Biochemist: Which surface of the target, a DUF4494 domain-containing protein, does this nanobody cover?
Target: MDEKFFVAKLTFSLPDENTGKMKKVREEKLVKGYSVTDVEAKVTEKYQNFTQDWRITAVSESKIDEVFQ
Starting nanobody: QVKLEESGGGLVQAGGSLRLSCAASERWLIHLNMAWFRQAPGAEREFVAVIDGVFGPIYYADSVKGRFTISRDNAKVTVYLQMNNLKREDTAVYFCAVVVNDLRYRRVSSAAYWGQGTQVTVSS

Structure prediction before any mutation:
Amino acid sequence: MDEKFFVAKLTFSLPDENTGKMKKVREEKLVKGYSVTDVEAKVTEKYQNFTQDWRITAVSESKIDEVFQ
Amino acid sequence: QVKLEESGGGLVQAGGSLRLSCAASERWLIHLNMAWFRQAPGAEREFVAVIDGVFGPIYYADSVKGRFTISRDNAKVTVYLQMNNLKREDTAVYFCAVVVNDLRYRRVSSAAYWGQGTQVTVSS
């Protein structure tokens, strides 16, 4: 079975550079995996030591089939 | 308090090398995307390199590919930019940044935190 590309959307609660007040910041990561569940597990493992509040808000399959550098 | 502190800039002859350092004040910062941008006099700030702290991919601007290397030392909470075969067009203020949008990491607007910058000047 071949891996597919997924887009994982995350939200972080990070301090604003100037004011220090917490704000929500969105991130999108392109992740290869076999399923939504597989990608959720990969992302969760990678961020398991991240000390700021965060969560996965969505994972969806992408139509991207190749990434050029 | 979030702080990025660049060092290692200076004057160097064309063909020479410099190594820039960026110390992060908080360990969690290196789990995000750590990047270098630069700004030449009279120009817009432009992307140089990024290292993804979670998945590990590294990307370079085409103009520096093969000459510059971004790396990190997690124990020192520090990101480096090794600059080899420097050219006069590399003269700029170099800024360390934390970028939080992985898909748009080249954009200045995707940077959540900035350092103060370190001057690199490449002569003749």

Structural biologist: A patch of strands, a helix and adjoining loops, mixing hydrophobic and charged side chains. The structures and binding changes are all computed, and none is confirmed by measurement. Numbering is sequential, without antibody conventions. We compare each mutant with the incumbent, the best design so far.

Biochemist: In the binder, CDR2's Tyr59 grazes target Gln69. In CDR3, Val100 packs on target Val25, while Tyr113 hydrogen-bonds to the target's Pro15 backbone and rests on Glu17. Are p.Tyr59Thr, p.Val100Lys and p.Tyr113Trp expected to increase affinity?

Structural biologist: No, a large decrease is expected, with no reliable pose. Lysine may bring charge into a hydrophobic contact, and tryptophan lacks tyrosine's hydroxyl, but their effects are inseparable here.

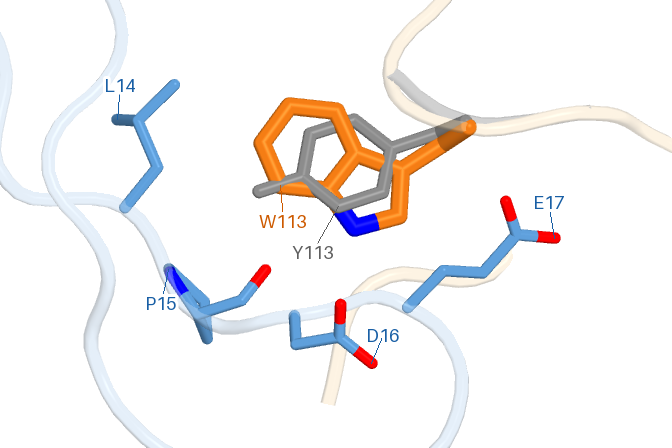
p.Tyr113Trp is overlaid on the incumbent's pose near target Pro15 and Glu17, with the old side chain gray, the new orange and target residues blue. These views use one predicted model apiece and draw its polar contacts as dashes; a bond that most other predictions lack is treated as absent in the text.

Biochemist: CDR2's Asp52 forms a salt bridge with target Lys29. Describe how p.Asp52Asn with p.Tyr113Asp binds.

Structural biologist: Far more weakly, by prediction, and its placement is uncertain. Neutral asparagine cannot form that bridge, and aspartate might repel target Glu17.

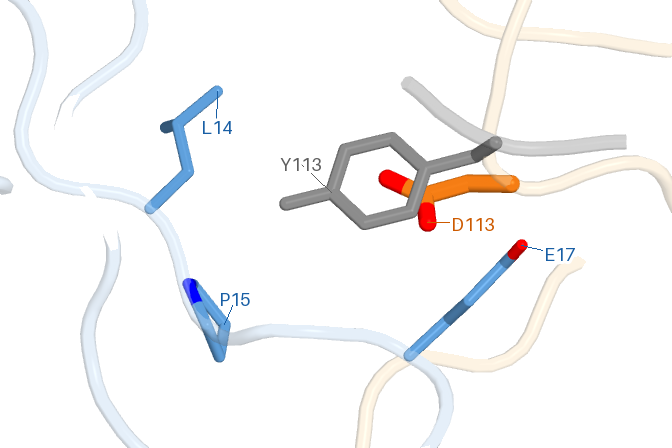
p.Tyr113Asp is shown with target Leu14, Pro15 and Glu17.

Biochemist: Do p.Tyr59Asn and p.Tyr113Arg, replacing the tyrosines beside target Gln69 and Pro15, leave the target more firmly bound?

Structural biologist: No, much less firmly in the model, which finds no convincing pose. Arginine could complement target Glu17, but perhaps cannot reproduce the ring's fit.

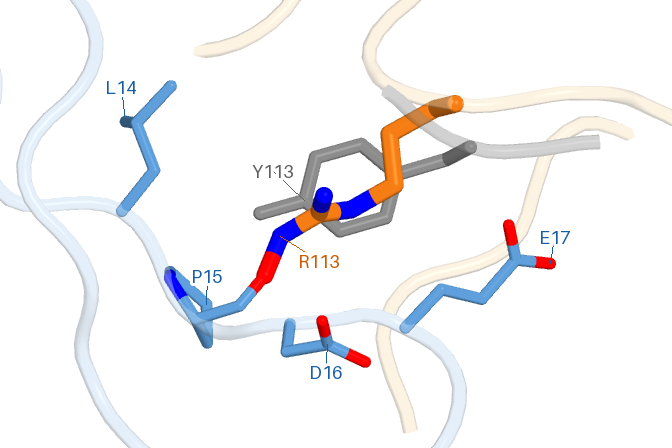
p.Tyr113Arg is shown with target Pro15, Asp16 and Glu17.

Biochemist: CDR1's Asn33 brushes target Glu27 and Lys29, and CDR3's Leu103 packs on target Glu28. Do p.Asn33Asp, p.Leu103Ile and p.Tyr113Ile improve recognition?

Structural biologist: No, predicted recognition worsens, and the pose is unresolved. Isoleucine's side chain cannot hydrogen-bond to target Pro15, though the other substitutions may also contribute.

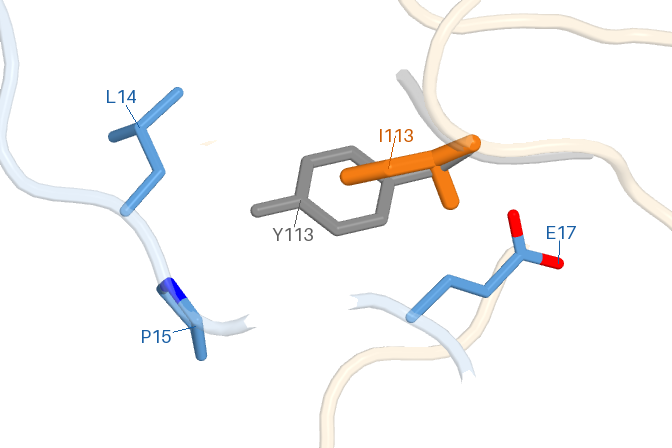
p.Tyr113Ile is overlaid on the incumbent's pose near target Pro15 and Glu17.

Biochemist: CDR1's Leu32 packs on target Phe12 and Phe50, and CDR3's Asn101 has a backbone hydrogen bond with target Glu27. Predict how p.Leu32Glu, p.Tyr59Asn and p.Asn101Arg affect complex formation.

Structural biologist: It is predicted to be strongly disfavoured, with no trustworthy pose. Burying a carboxylate against aromatic rings is a plausible cost, since it must shed water without gaining a polar partner.

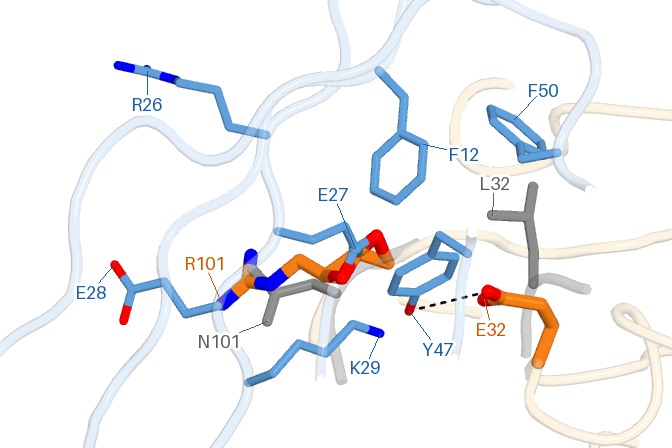
p.Leu32Glu and p.Asn101Arg are shown with target Phe12, Glu27, Glu28 and Phe50.

Biochemist: Is binding lost with p.Tyr59Phe and p.Tyr113Pro, again at the contacts with target Gln69 and Pro15?

Structural biologist: Yes, computed binding declines sharply, leaving the pose uncertain. Phenylalanine removes only a hydroxyl at a marginal contact, so I suspect proline, which removes the aromatic ring and constrains the backbone.

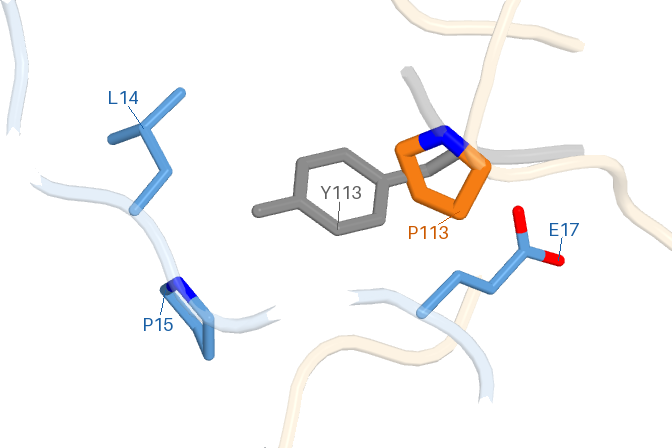
p.Tyr113Pro is overlaid on the incumbent's pose near target Pro15 and Glu17.

Biochemist: Return to the residues by target Glu27, Glu28 and Pro15. Should p.Asn33Ser, p.Leu103Tyr and p.Tyr113Asn increase affinity?

Structural biologist: No, a decrease is expected, without a dependable pose. Asparagine can donate a hydrogen bond, but probably lacks tyrosine's reach.

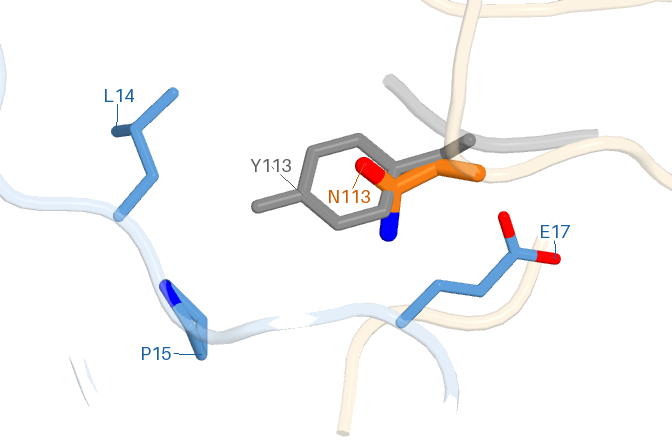
p.Tyr113Asn is overlaid on the incumbent's pose near target Pro15 and Glu17.

Biochemist: CDR1's His31 packs on target Phe50. In CDR3, Asp102 forms a salt bridge with target Lys29 but lies near Glu27, and Tyr105 has no persistent contact. How does the mutant with p.His31Gln, p.Asp102Phe and p.Tyr105Arg bind?

Structural biologist: Much more tightly, the prediction says, so it becomes the incumbent. Gln31 keeps the Phe50 contact, Arg105 has no steady partner, and Phe102 makes a backbone hydrogen bond with Glu27. Relieving repulsion from Glu27 may outweigh the lost bridge, but no substitution is isolated.

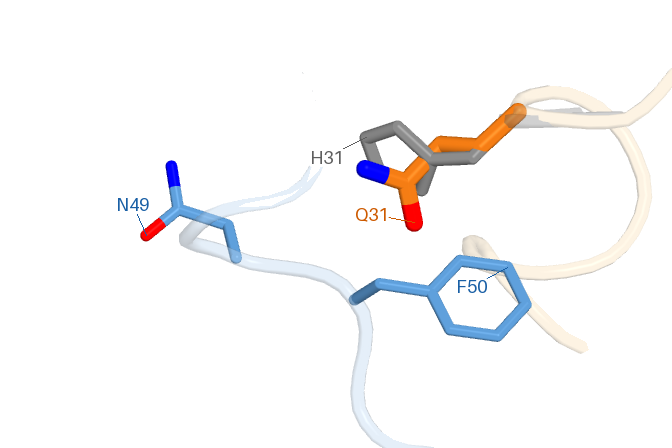
p.His31Gln is shown with target Asn49 and Phe50.

Biochemist: Tyr59 skims target Gln69, and Asn101 bonds with target Glu27. Do p.Tyr59His and p.Asn101Lys give a firmer hold?

Structural biologist: No, the modelled hold is far weaker, with no clear pose. Lysine looks suited to the nearby glutamates, but local fit may matter more than charge.

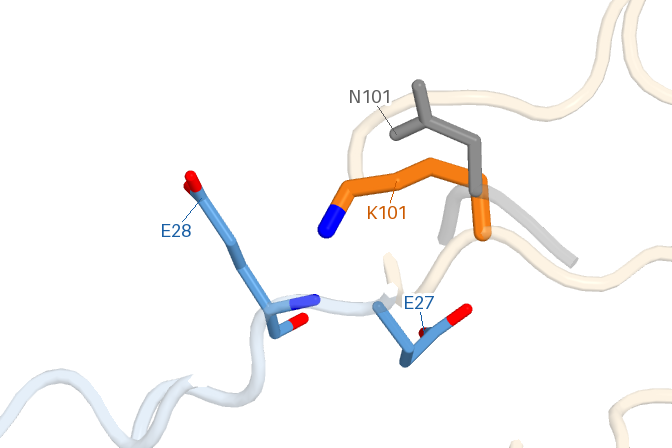
p.Asn101Lys is overlaid on the incumbent's pose near target Glu27 and Glu28.

Biochemist: Do p.Val100Gly, p.Asn101Ser and p.Tyr113Arg, at the contacts with target Val25, Glu27 and Pro15, improve recognition?

Structural biologist: No, predicted recognition worsens greatly, and no pose is convincing. Glycine leaves no side chain to pack on Val25 and may loosen CDR3, possibly compounding the loss of tyrosine.

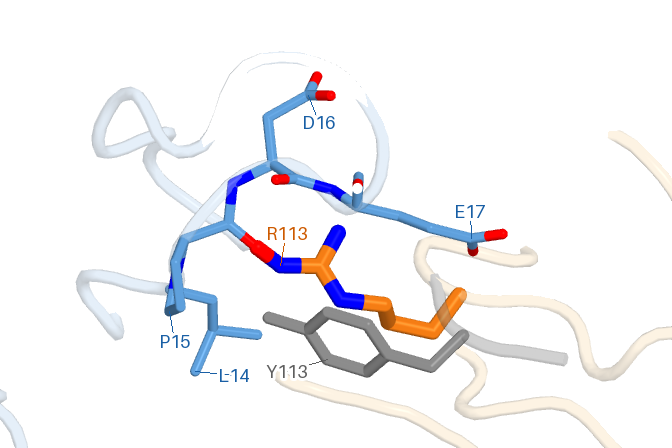
p.Tyr113Arg is shown with target Leu14, Pro15 and Glu17.

Biochemist: Neither CDR2's Pro57 nor CDR3's Val99 steadily touches the target. What do p.Pro57Gly and p.Val99Ile do to complex formation?

Structural biologist: It is predicted to be favoured, and this mutant becomes the incumbent. Neither new residue makes steady contact either. However, binder Asn101 trades its Glu27 bond for hydrogen bonding and packing with target Glu28, and Phe102 pairs backbone to backbone with Glu28. I infer an indirect adjustment of the loops, from either substitution or both.

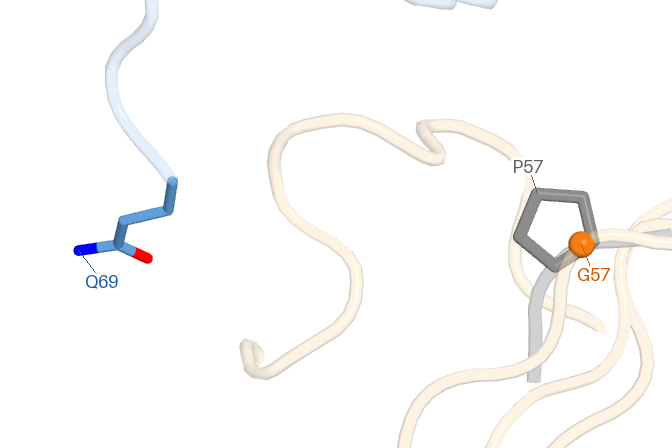
p.Pro57Gly is shown with target Gln69.

Biochemist: Leu32 lies against target Phe12 and Phe50, CDR2's Val54 against target Lys46 and Tyr47, and Arg105 has no firm partner. Is binding lost with p.Leu32Ser, p.Val54Ser and p.Arg105Asn?

Structural biologist: Yes, predicted binding falls steeply, with no credible pose. Small, polar serines probably leave the target's aromatic patch poorly covered.

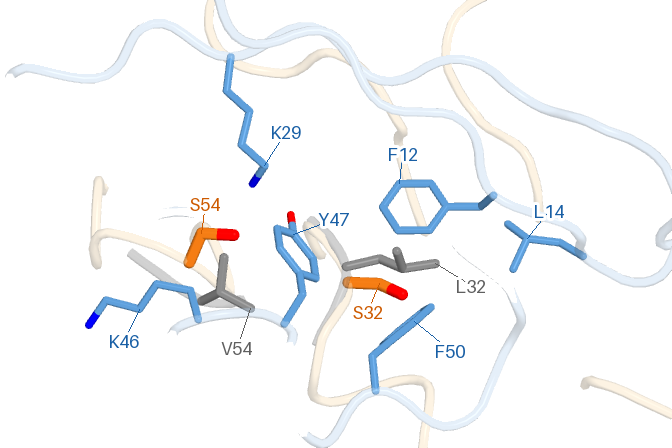
p.Leu32Ser and p.Val54Ser are overlaid on the incumbent's pose near target Phe12, Lys46, Tyr47 and Phe50.

Biochemist: CDR2's Phe55 packs on target Lys29, Val31, Val43 and Lys46. Leu103 now touches target Val7, Glu28, Lys29 and Leu30, pairing its backbone with Glu28. Are p.Phe55Met and p.Leu103Lys expected to raise affinity?

Structural biologist: No, a decrease is expected. Met55 misses Val43, Lys103 only grazes Glu27 and Glu28, and binder Asn101 and Phe102 lose their bonds to Glu28. Leucine's packing may help hold CDR3 against that strand.

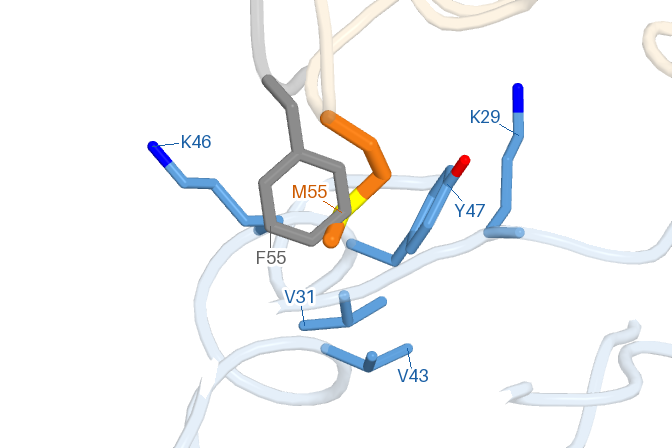
p.Phe55Met is shown with target Lys29, Val31, Val43 and Lys46.

Biochemist: In CDR1, Gln31 rests on target Phe50, while Met34 has no lasting contact. Describe binding with p.Gln31Phe and p.Met34Arg.

Structural biologist: It is predicted to be tighter, making this the incumbent. Phe31 packs on target Tyr47, Asn49 and Phe50, and binder Leu32 gains target Leu14. Broader aromatic packing is the likely reason, though Arg34, without a steady contact, could act indirectly.

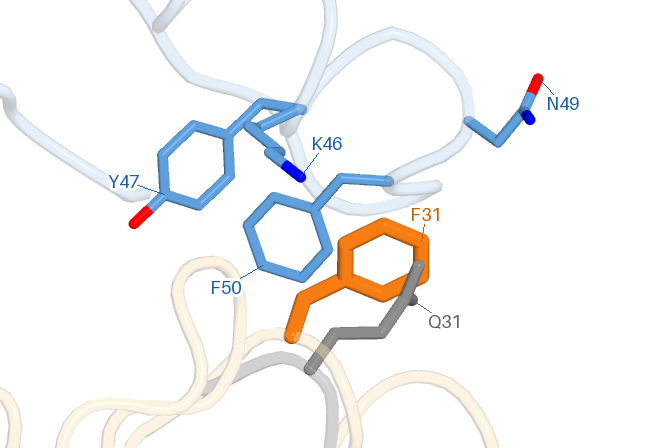
p.Gln31Phe is shown with target Tyr47, Asn49 and Phe50.

Biochemist: Arg105 now brushes target Gln69, and Tyr113 still engages target Pro15 and Glu17. Do p.Arg105Tyr and p.Tyr113Lys hold the target more firmly?

Structural biologist: No, far less firmly by prediction. Lys113 forms a salt bridge with Glu17 but loses the Pro15 bond. Binder Trp114 loses its backbone bond with Glu17, and Leu32 leaves target Leu14 and Phe50. Tyr105 grazes target Phe68, and Tyr59 packs on it. The binder seems to shift, at a cost the new bridge cannot repay.

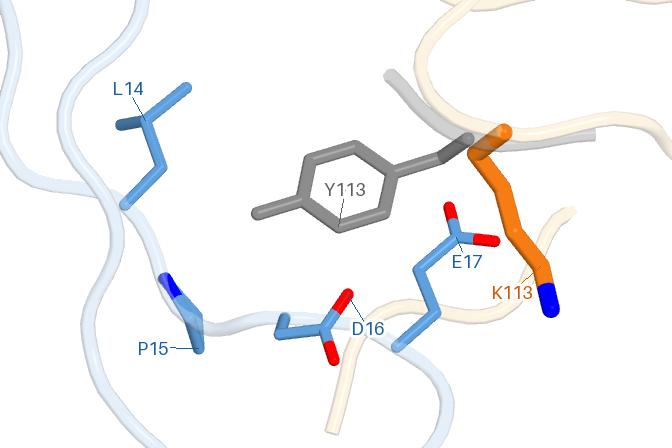
p.Tyr113Lys is shown with target Pro15, Asp16 and Glu17.

Biochemist: Val54 contacts target Lys46 and Tyr47, and Val100 contacts target Val25. Do p.Val54Lys and p.Val100Trp improve recognition?

Structural biologist: No, computed recognition is much poorer, and the pose is undetermined. Lysine may repel Lys46, and tryptophan may be too bulky. Both sites seem to suit a compact hydrophobic side chain.

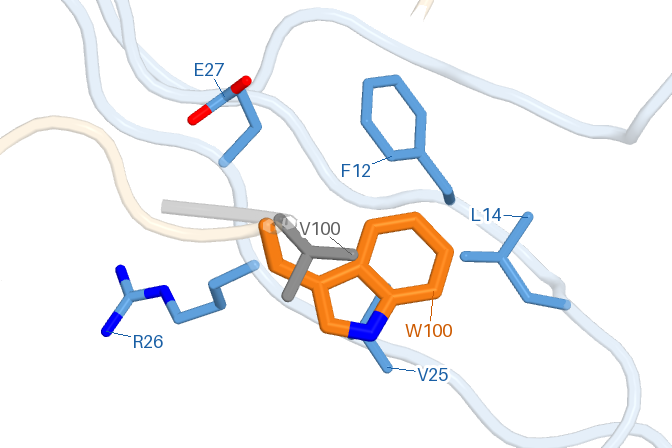
p.Val100Trp is overlaid on the incumbent's pose near target Phe12, Leu14 and Val25.

Biochemist: Phe31 covers target Tyr47, Asn49 and Phe50, and Val100 meets target Val25. Phe102 has backbone bonds with target Glu27 and Glu28 and packs on Lys29. Predict complex formation with p.Phe31Tyr, p.Val100Asp and p.Phe102Lys.

Structural biologist: It is predicted to be strongly disfavoured, with no reliable pose. Aspartate brings charge to a hydrophobic contact, and lysine might repel Lys29. The added hydroxyl at position 31 cannot be judged separately.

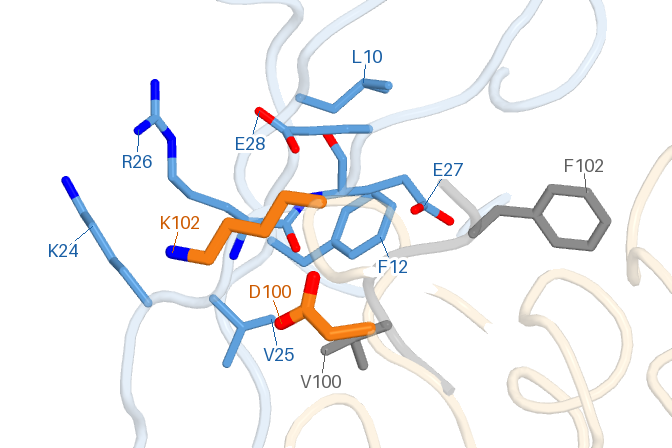
p.Phe102Lys and p.Val100Asp are overlaid on the incumbent's pose near target Val25, Glu27 and Glu28.

Biochemist: Which design is best overall?

Structural biologist: The incumbent, carrying p.His31Phe, p.Met34Arg, p.Pro57Gly, p.Val99Ile, p.Asp102Phe and p.Tyr105Arg. It is predicted to bind far better than the starting nanobody, with a confidently modelled interface.
Final sequence: QVKLEESGGGLVQAGGSLRLSCAASERWLIFLNRAWFRQAPGAEREFVAVIDGVFGGIYYADSVKGRFTISRDNAKVTVYLQMNNLKREDTAVYFCAVIVNFLRRRRVSSAAYWGQGTQVTVSS

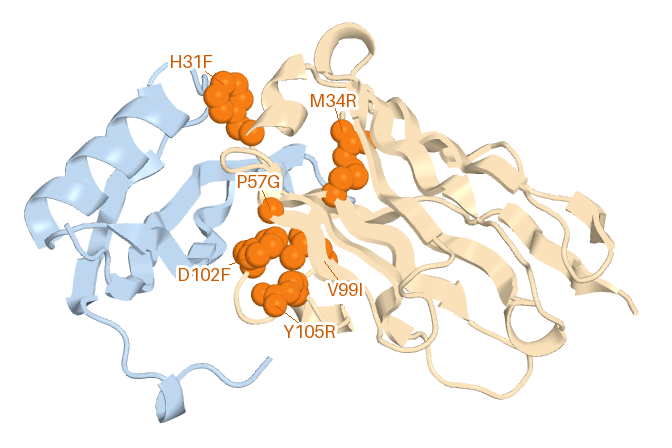
The final complex has the target pale blue, the binder pale orange and side chains differing from the start as orange spheres.

Biochemist: What does this target want from a binder?

Structural biologist: The predictions favour aromatic and aliphatic cover from binder Trp28, Phe31 and Leu32 over the target patch of Phe12, Leu14, Tyr47 and Phe50. Binder Val54 and Phe55 extend that packing onto the helix, beside Asp52's salt bridge to target Lys29.

In CDR3, they favour compact Val100 against target Val25, Asn101 hydrogen-bonding to target Glu28, and hydrophobic Phe102 and Leu103 pairing their backbones with that strand. Binder Tyr113 and Trp114 secure target Pro15 and Glu17. Every mutant lacking Tyr113 fares worse, suggesting that its ring and hydroxyl both matter.

They argue against polar or charged replacements at binder positions 32, 54 and 100, and against adding lysine or arginine merely because a target glutamate is near. Since every mutant combines substitutions, these preferences for individual positions remain inferences.